# Nanobody designs against a Spirosoma CheY-like receiver domain

Target, a CheY chemotaxis protein or CheY-like receiver domain from Spirosoma: MDSLKTDQQTDTPYSPVHQHNFQKATLLVVEDQEDIWTLVHFSLKKFFPDVTLHRCANRKQVIGYLTNCLTNQTALPKLILQDLYLPQSAVGFGLLNDVRMLLGNQQQIPILVMSSSVAEADIRQAYQQGASFYIVKPQTMNRWLSLAQSLRQFWWEQGVLPLDSTGGSE

Starting nanobody, numbered sequentially along the chain: QVQLVESGGGLVQAGGSLRLSCAASGFTIEDSNVAWYRQAPGKEREWVAAIFDPNDYIKYADSVKGRFTISRDNAKNTVYLQMNSLKPEDTAVYYCYVRKDDMYWGQGTQVTVSA

Backbone model:
């Protein structure tokens, strides 16, 4: 309530630091199943009309996308939403490791792992391998919409995403 | 049977050079992410250099940038690490890492840099 009213001197409801979240903003979604992607895309597009949604379906596409950003000095994603089973969990865990190695300590882009698994071993390993958060995959459209709204509110409107998330352009 | 075998380690004076090799057998390293890690006594294993598939994007840890060069030779199925201007702080066991579908690690090769 109060933060939205106190930011009336800008074109956004939040401080200049939060405005950075929307500059050249991309949300990267890693999802190999087309029907799940359709649900995710619909839900995210509704709550992120001002953010570019980019999909990668596999490890090679993710690394290719990120390395192109680094080479061409274009903006890296502000947040990554990654499925764990791509199609096996070993691929998803390997991708977490590879992305953290590629981006390094200087760019701590949040990686939110999304999985139907509630196994404690999967959750523990995801955090050990560099996941910022672990989200249980929604099973209905209403829950996908709720997740998308929560992601926007917490990570974009209230949180401060990494300030120097551009691929070498700065 | 998949194997990664490192070689080229040894004792060298500070300021010297060594070239590490990592020969792969049982699979091809083409279209793989390849990297070198190191582990100093009493410390955790840390990443030092990598080549990422696709695009062959190369990245170095800040501590070795400008001194180390990673490369690979797909025809010989081998990854290299050229280490120049070595410092005592580079003393560690160096491990080859290759990721294709699964992760593969080598057994390690010792590098010791004397003052």
């Amino acid at each position: 309530m109060d933060s939205l009213k106190t930011d009336q001197q800008t074109d956004t409801p939040y401080s200049p630091v939060h405005q950075h979240n929307f500059q050249k903003a991309t949300l990267l979604v890693v999802e190999d199943q087309e029907d799940i992607w359709t649900l995710v895309h619909f839900s995210l597009k509704k709550f992120f009309p001002d953010v570019t949604l980019h999909r990668c379906a596999n490890r090679k596409q993710v690394i290719g996308y990120l390395t192109n950003c680094l080479t061409n000095q274009t903006a890296l994603p502000k947040l990554i939403l990654q499925d764990l089973y791509l199609p096996q969990s070993a691929v998803g865990f390997g991708l977490l490791n590879d992305v953290r190695m590629l981006l390094g300590n200087q760019q701590q882009i949040p990686i939110l792992v999304m999985s139907s698994s509630v196994a404690e071993a999967d959750i523990r390993q995801a955090y050990q391998q560099g996941a910022s958060f672990y989200i249980v995959k929604p099973q209905t459209m209403n829950r996908w919409l709720s997740l998308a709204q929560s992601l926007r509110q917490f990570w974009w409107e209230q949180g401060v995403l990494p300030l120097d998330s551009t691929g070498g352009s700065e | 049977q998949v194997q990664l075998v490192e070689s080229g380690g040894g004792l060298v004076q500070a300021g010297g050079s060594l070239r590490l090799s990592c020969a792969a057998s049982g699979f091809t390293i083409e279209d793989s992410n390849v990297a070198w890690y190191r582990q100093a006594p009493g410390k955790e294993r840390e990443w030092v250099a990598a080549i990422f598939d696709p695009n062959d994007y190369i990245k170095y840890a800040d501590s070795v940038k400008g001194r180390f060069t990673i490369s690979r030779d797909n025809a010989k199925n081998t990854v290299y690490l050229q280490m120049n201007s070595l410092k005592p702080e580079d003393t560690a066991v160096y491990y080859c890492y290759v990721r294709k579908d699964d992760m593969y690690w080598g057994q390690g090769t010792q590098v010791t840099v004397s003052a």

All structures and binding effects here are computed estimates, and only experiments could confirm them.

## Tyr57Gln

Tyr57, in the binder's CDR2, packs against target Thr67, Leu70 and Leu102. With glutamine there, the design ranks far lower than the start and has no reliable pose. This largely nonpolar patch probably needs the broad face of the ring.

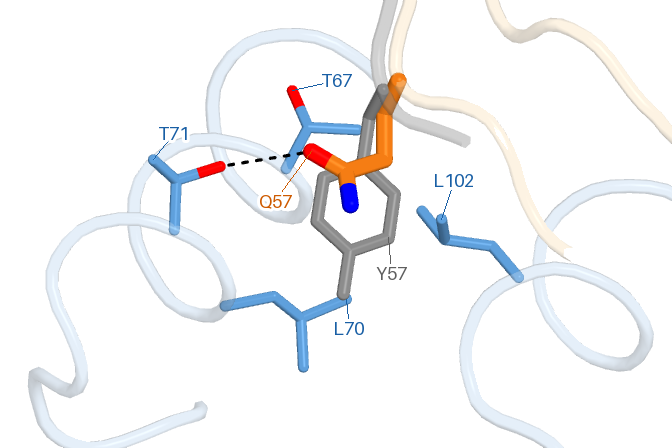
Tyr57Gln beside target Thr67, Leu70 and Leu102, with the old side chain gray, the new one orange and the target's residues blue. In every panel, a dashed line is a polar contact in that particular model; only those that persist from model to model count as bonds in the text.

## Tyr97Trp

In CDR3, Tyr97 hydrogen-bonds to target Asn97 and Asp98. The tryptophan design ranks higher and becomes the current lead. Trp97 trades those bonds for packing on target Met101, and the larger ring's nonpolar contact may explain the gain. Elsewhere, binder Asp53 gains a salt bridge to target Lys60, while binder Arg99 loses its bond to the target's Val91 backbone.

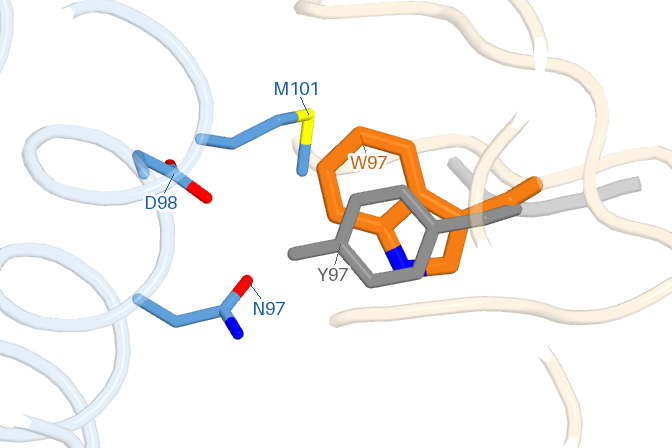
Tyr97Trp with target Asn97, Asp98 and Met101.

## Pro54Phe and Arg99Ala

Pro54 rests on target Lys60, Ile63 and Gly64, while Arg99 lies against target Gly94 and forms a salt bridge with Asp98. The pair ranks far below the current lead, with no dependable pose. Phenylalanine may crowd the helix where compact proline fits, and alanine removes a charge pair, but their effects cannot be separated.

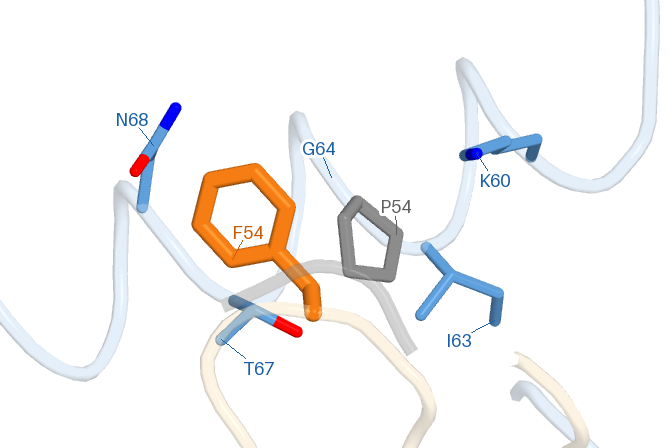
Pro54Phe with target Lys60, Ile63 and Gly64.

## Phe52Thr, Asn55Tyr, Tyr57His and Arg99Leu

Phe52 contacts target Ile63, Met101 and Leu102, and Asn55 hydrogen-bonds to target Thr67, Asn68 and the Gly64 backbone. Tyr57 and Arg99 sit as before. This design ranks far lower and cannot be placed with confidence. Shrinking two aromatics plausibly strips away nonpolar contact, although any of the edits could contribute.

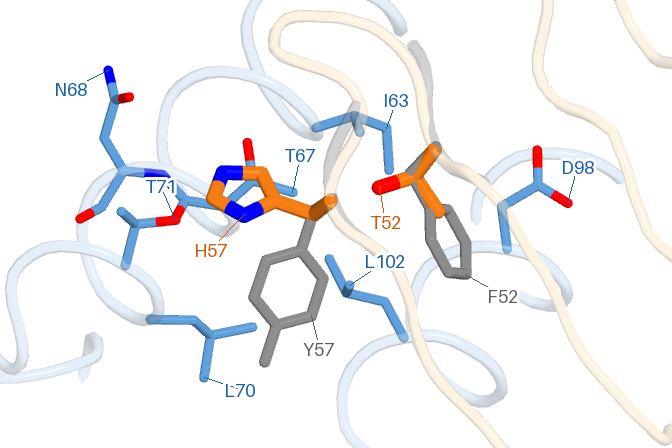
Phe52Thr and Tyr57His, laid onto the earlier design's pose, near target Ile63, Thr67, Leu70 and Leu102.

## Asp53Ile

Asp53 forms salt bridges with target Arg59 and Lys60, and its backbone bonds to Arg59. Isoleucine ranks lower. It merely packs on Lys60, and a new bond from the binder's Lys100 backbone to target Arg59 does not compensate. These basic residues appear to prefer an acidic partner.

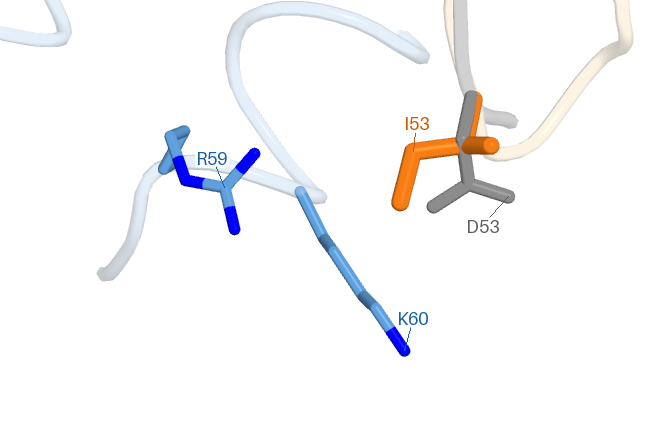
Asp53Ile with target Arg59 and Lys60.

## Asp31Ser and Phe52Tyr

Asp31, in CDR1, only grazes target Arg59 and Lys60, whereas Phe52 sits against target Ile63, Met101 and Leu102. The result ranks far lower, and its pose is uncertain. An added hydroxyl in nonpolar surroundings is the likelier cause, though it is not tested alone.

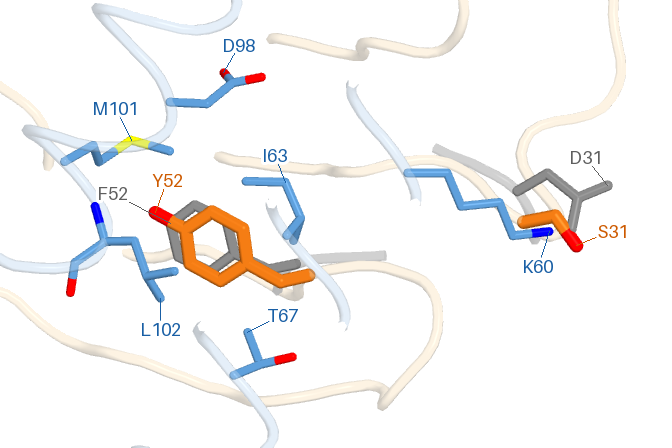
Phe52Tyr and Asp31Ser with target Lys60, Ile63, Met101 and Leu102.

## Val34Ile, Trp97Tyr, Arg99His and Asp102Glu

Val34 and Asp102 make no lasting target contact. Trp97 lies on target Met101, and Arg99 pairs with target Asp98. The combination ranks higher, and all four edits pass into the current lead.

Tyr97 recovers its bonds to target Asn97 and Asp98, His99 packs on target Gly94 and hydrogen-bonds to Asp98, and Glu102 reaches target Ala90. Ile34 stays out of contact. Binder Asn33 and the Asp31 backbone gain bonds to target Arg59, while binder Asn55 loses its bond to Gly64. The richer polar network may help, but no single edit can take the credit.

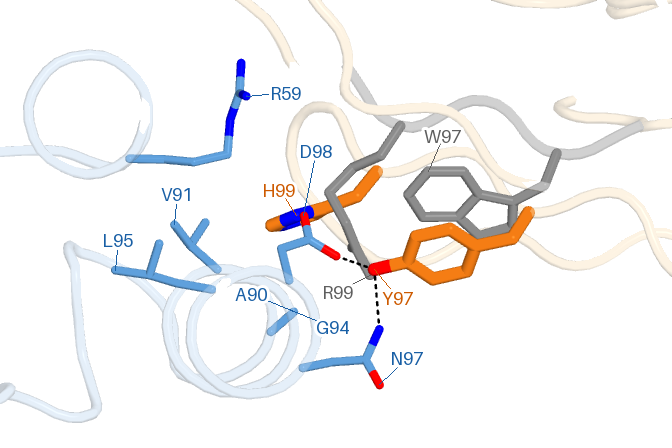
Arg99His and Trp97Tyr with target Arg59, Gly94, Asn97 and Asp98.

## Ser32Thr, Ala35Ile, Asp53Glu and Asn55Arg

Ser32 brushes target Arg59, Ala35 touches target Met101, Asp53 pairs with Arg59, and Asn55 bonds to target Thr67 and Asn68. Together the edits rank far lower.

Thr32 and Ile35 keep similar contacts, but Glu53 loses the salt bridge and Arg55 bonds only to the target's Gly64 backbone. Binder Tyr37 and Ala50 both leave Met101, and Tyr37 also loses its bond to target Asn97. The larger side chains may disturb a close fit, even where charge is conserved.

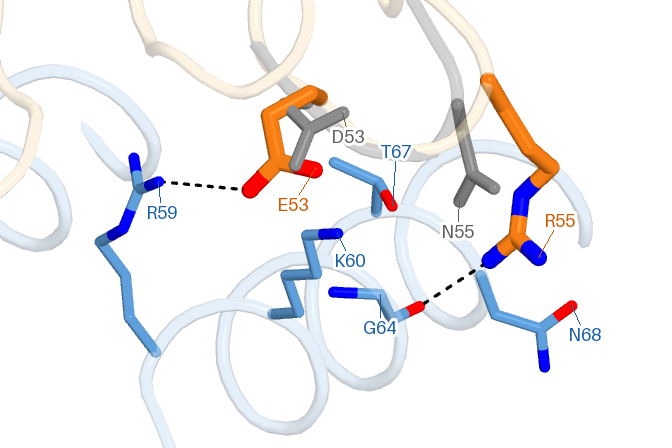
Asn55Arg and Asp53Glu with target Arg59, Lys60, Gly64, Thr67 and Asn68.

## Ala35Tyr and Lys59Phe

Ala35 contacts target Met101, and binder Lys59 packs on target Leu102 and bonds to its backbone. This design ranks lower. Tyr35 adds bonds to target Asn97 and Asp98, and Phe59 lies on Met101 and Leu102 but cannot make the backbone bond. Binder Asp31 and Asn33 lose their links to target Arg59 and Lys60, although the binder's His99 backbone picks up Arg59. The lost polar contacts may outweigh the new ones.

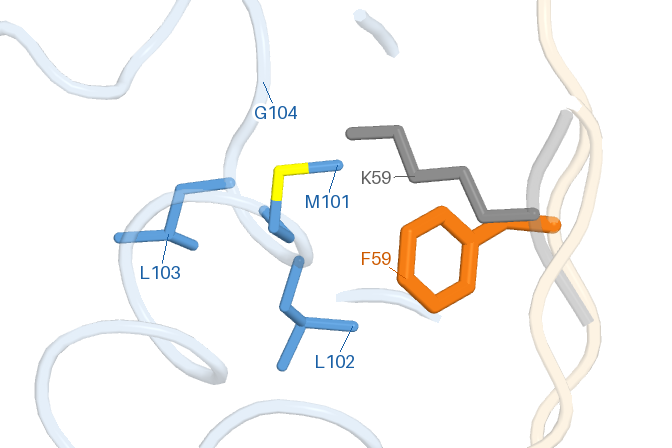
Lys59Phe with target Met101 and Leu102.

## Phe52Met, Tyr97Lys, His99Trp and Glu102Val

Phe52 covers target Ile63, Asp98, Met101 and Leu102. Tyr97 and His99 both bond to Asp98, and Glu102 touches target Ala90. The design ranks far lower, yielding no trustworthy pose. Losing two aromatic rings while adding bulk near target Gly94 could be responsible.

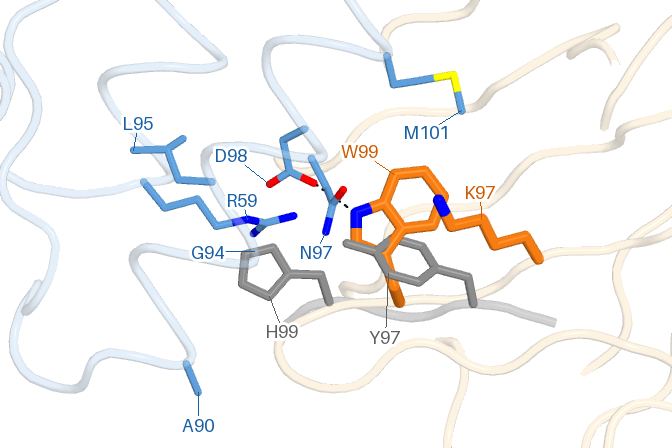
His99Trp and Tyr97Lys with target Gly94, Asn97, Asp98 and Met101.

## Asn33Leu

Asn33 hydrogen-bonds to target Arg59 and Asp98. Leucine alone makes the design rank far lower. It packs on Asp98 and Met101 without either bond, and binder Asp53 loses its salt bridge, though CDR2 gains two bonds to the target's backbone. Covering Asp98 with a side chain that cannot hydrogen-bond is probably costly.

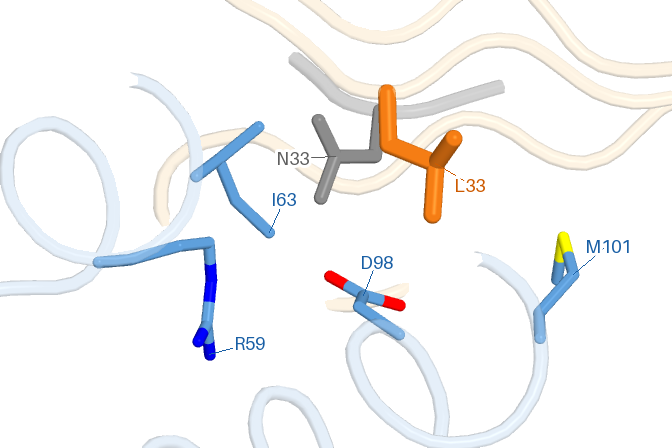
Asn33Leu with target Arg59, Asp98 and Met101.

## Asn33Tyr, Asp53Asn, Tyr57Pro and Glu102Asp

Asn33 bonds to target Arg59 and Asp98, Asp53 pairs with Arg59, Tyr57 covers target Thr67, Leu70 and Leu102, and Glu102 meets target Ala90. This set ranks far lower, and no convincing pose emerges. That is consistent with the earlier single edits at positions 33, 53 and 57, each of which hurt.

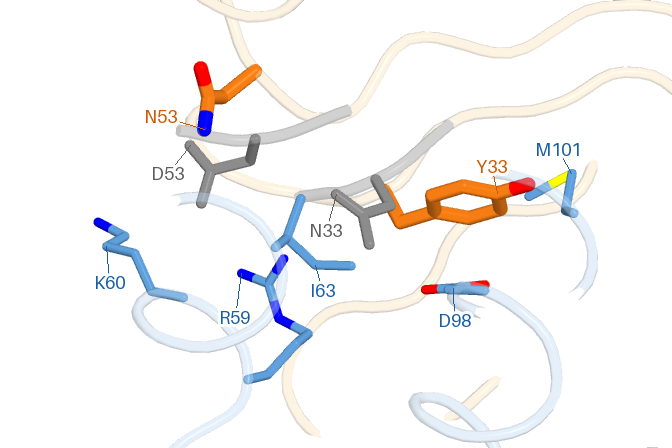
Asn33Tyr and Asp53Asn, laid onto the earlier design's pose, near target Arg59, Lys60 and Asp98.

## Asp31Asn, Phe52Leu, Lys59Arg and Tyr97Thr

Asp31 now pairs with target Lys60. Phe52 spans target Ile63, Asp98, Met101 and Leu102, binder Lys59 bonds to the Leu102 backbone, and Tyr97 bonds to target Asn97 and Asp98. The design ranks far lower.

Asn31 and Thr97 have no stable contact, Leu52 reaches only Leu102, and binder Asp53 loses its salt bridge. The binder's new Arg59 adds a bond to the target's Met101 backbone, which seems too little to offset the shorter reach at 52 and 97.

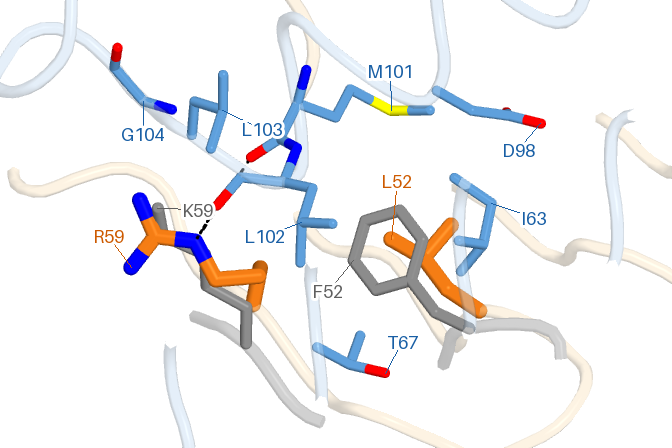
Phe52Leu and Lys59Arg with target Ile63, Asp98, Met101 and Leu102.

## Asp31Thr

Asp31 has a salt bridge to target Lys60 and a backbone bond to target Arg59. Threonine ranks about level with the current lead and is not carried forward. The backbone bond survives, and the backbones of binder Asp53 and Lys100 also engage Arg59. The salt bridge therefore looks dispensable.

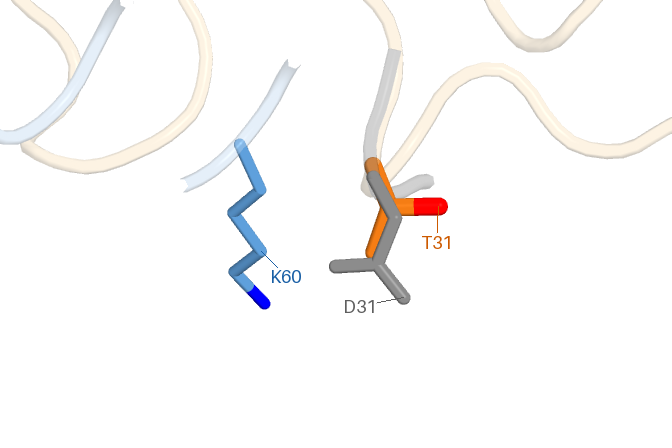
Asp31Thr with target Lys60.

## Ser32Val, Phe52Ile, Asn55Ser and Asp101Tyr

Ser32 skims target Arg59, and Asp101 skims target Ala90 and Val91. Phe52 packs around target Met101, while Asn55 bonds to target Thr67 and Asn68. The design ranks far lower and finds no credible pose. The edits at 52 and 55 are the likelier causes, since they alter established contacts.

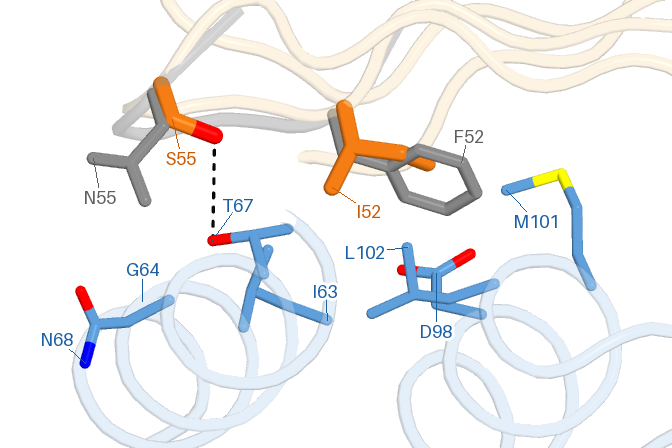
Phe52Ile and Asn55Ser with target Ile63, Thr67, Asn68, Met101 and Leu102.

## Asp31Met and Asn33Asp

Asp31 engages target Arg59 and Lys60, and Asn33 links Arg59 with target Asp98. This pair ranks far lower. Met31 has no persistent contact. Asp33 forms a salt bridge with Arg59 but puts its negative charge beside Asp98, and binder Asp53 loses its own bridge. Repulsion from Asp98 is a plausible cause.

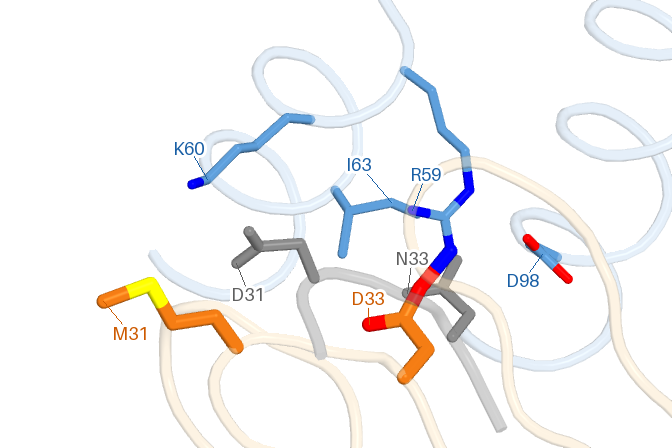
Asn33Asp and Asp31Met with target Arg59, Lys60 and Asp98.

## Ile34Val and His99Gly

Ile34 makes no steady contact, while His99 packs on target Gly94 and bonds to Asp98. The design ranks higher and becomes the current lead.

Val34 is also out of contact, and Gly99 scarcely reaches target Arg59 and Asp98. Binder Asn55 regains its bond to the target's Gly64 backbone and Tyr97 packs on Met101, while binder Asn33 loses its bond to Arg59. The contacts do not clearly explain the gain, though glycine may let CDR3 settle more easily.

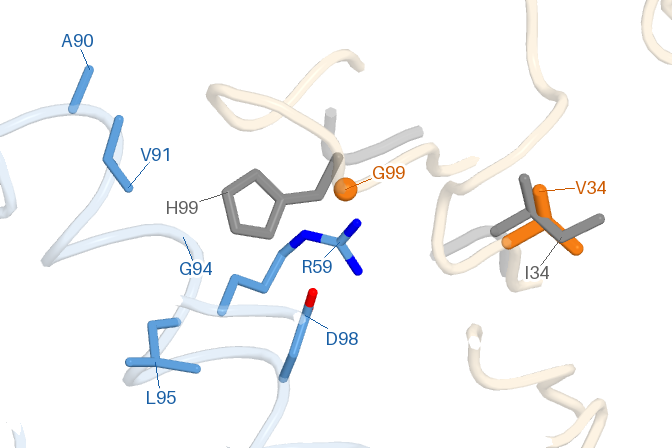
His99Gly and Ile34Val with target Arg59, Gly94 and Asp98.

## The overall best design

This last design ranks far higher than the start and has a confidently predicted interface. Its only net edits are Arg99Gly and Asp102Glu.

Final sequence: QVQLVESGGGLVQAGGSLRLSCAASGFTIEDSNVAWYRQAPGKEREWVAAIFDPNDYIKYADSVKGRFTISRDNAKNTVYLQMNSLKPEDTAVYYCYVGKDEMYWGQGTQVTVSA

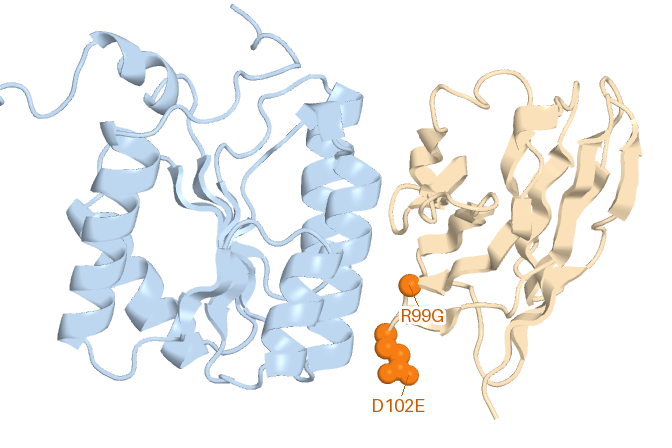
The whole final complex, with the target pale blue, the binder pale orange and the side chains that differ from the start as orange spheres.

## What the predictions favor against this target

The predictions favor nonpolar cover for target Met101 and Leu102, supplied by binder Ala35, Tyr37, Trp47, Ala50, Phe52 and Tyr57. Tyr57 has direct support from a single edit. Every design replacing Phe52 ranks far lower, though always with other edits present. Position 97 suits a large aromatic, either tyrosine or tryptophan.

Around that patch, the models prefer neutral, hydrogen-bonding Asn33 against target Asp98, and short, acidic Asp53 against target Arg59. Binder Pro54 and Asn55 fit the target helix from Lys60 to Asn68, and binder Lys59 bonds to the backbone of target Met101 and Leu102. Position 31 tolerates threonine, and position 99 needs no salt bridge, with glycine there in the best design.

The predictions argue against a nonpolar or acidic residue at 33, removing the ring at 57 and losing the charge at 53. Added bulk at 35, 54 or 55 also looks unfavorable, although that evidence comes only from combined edits.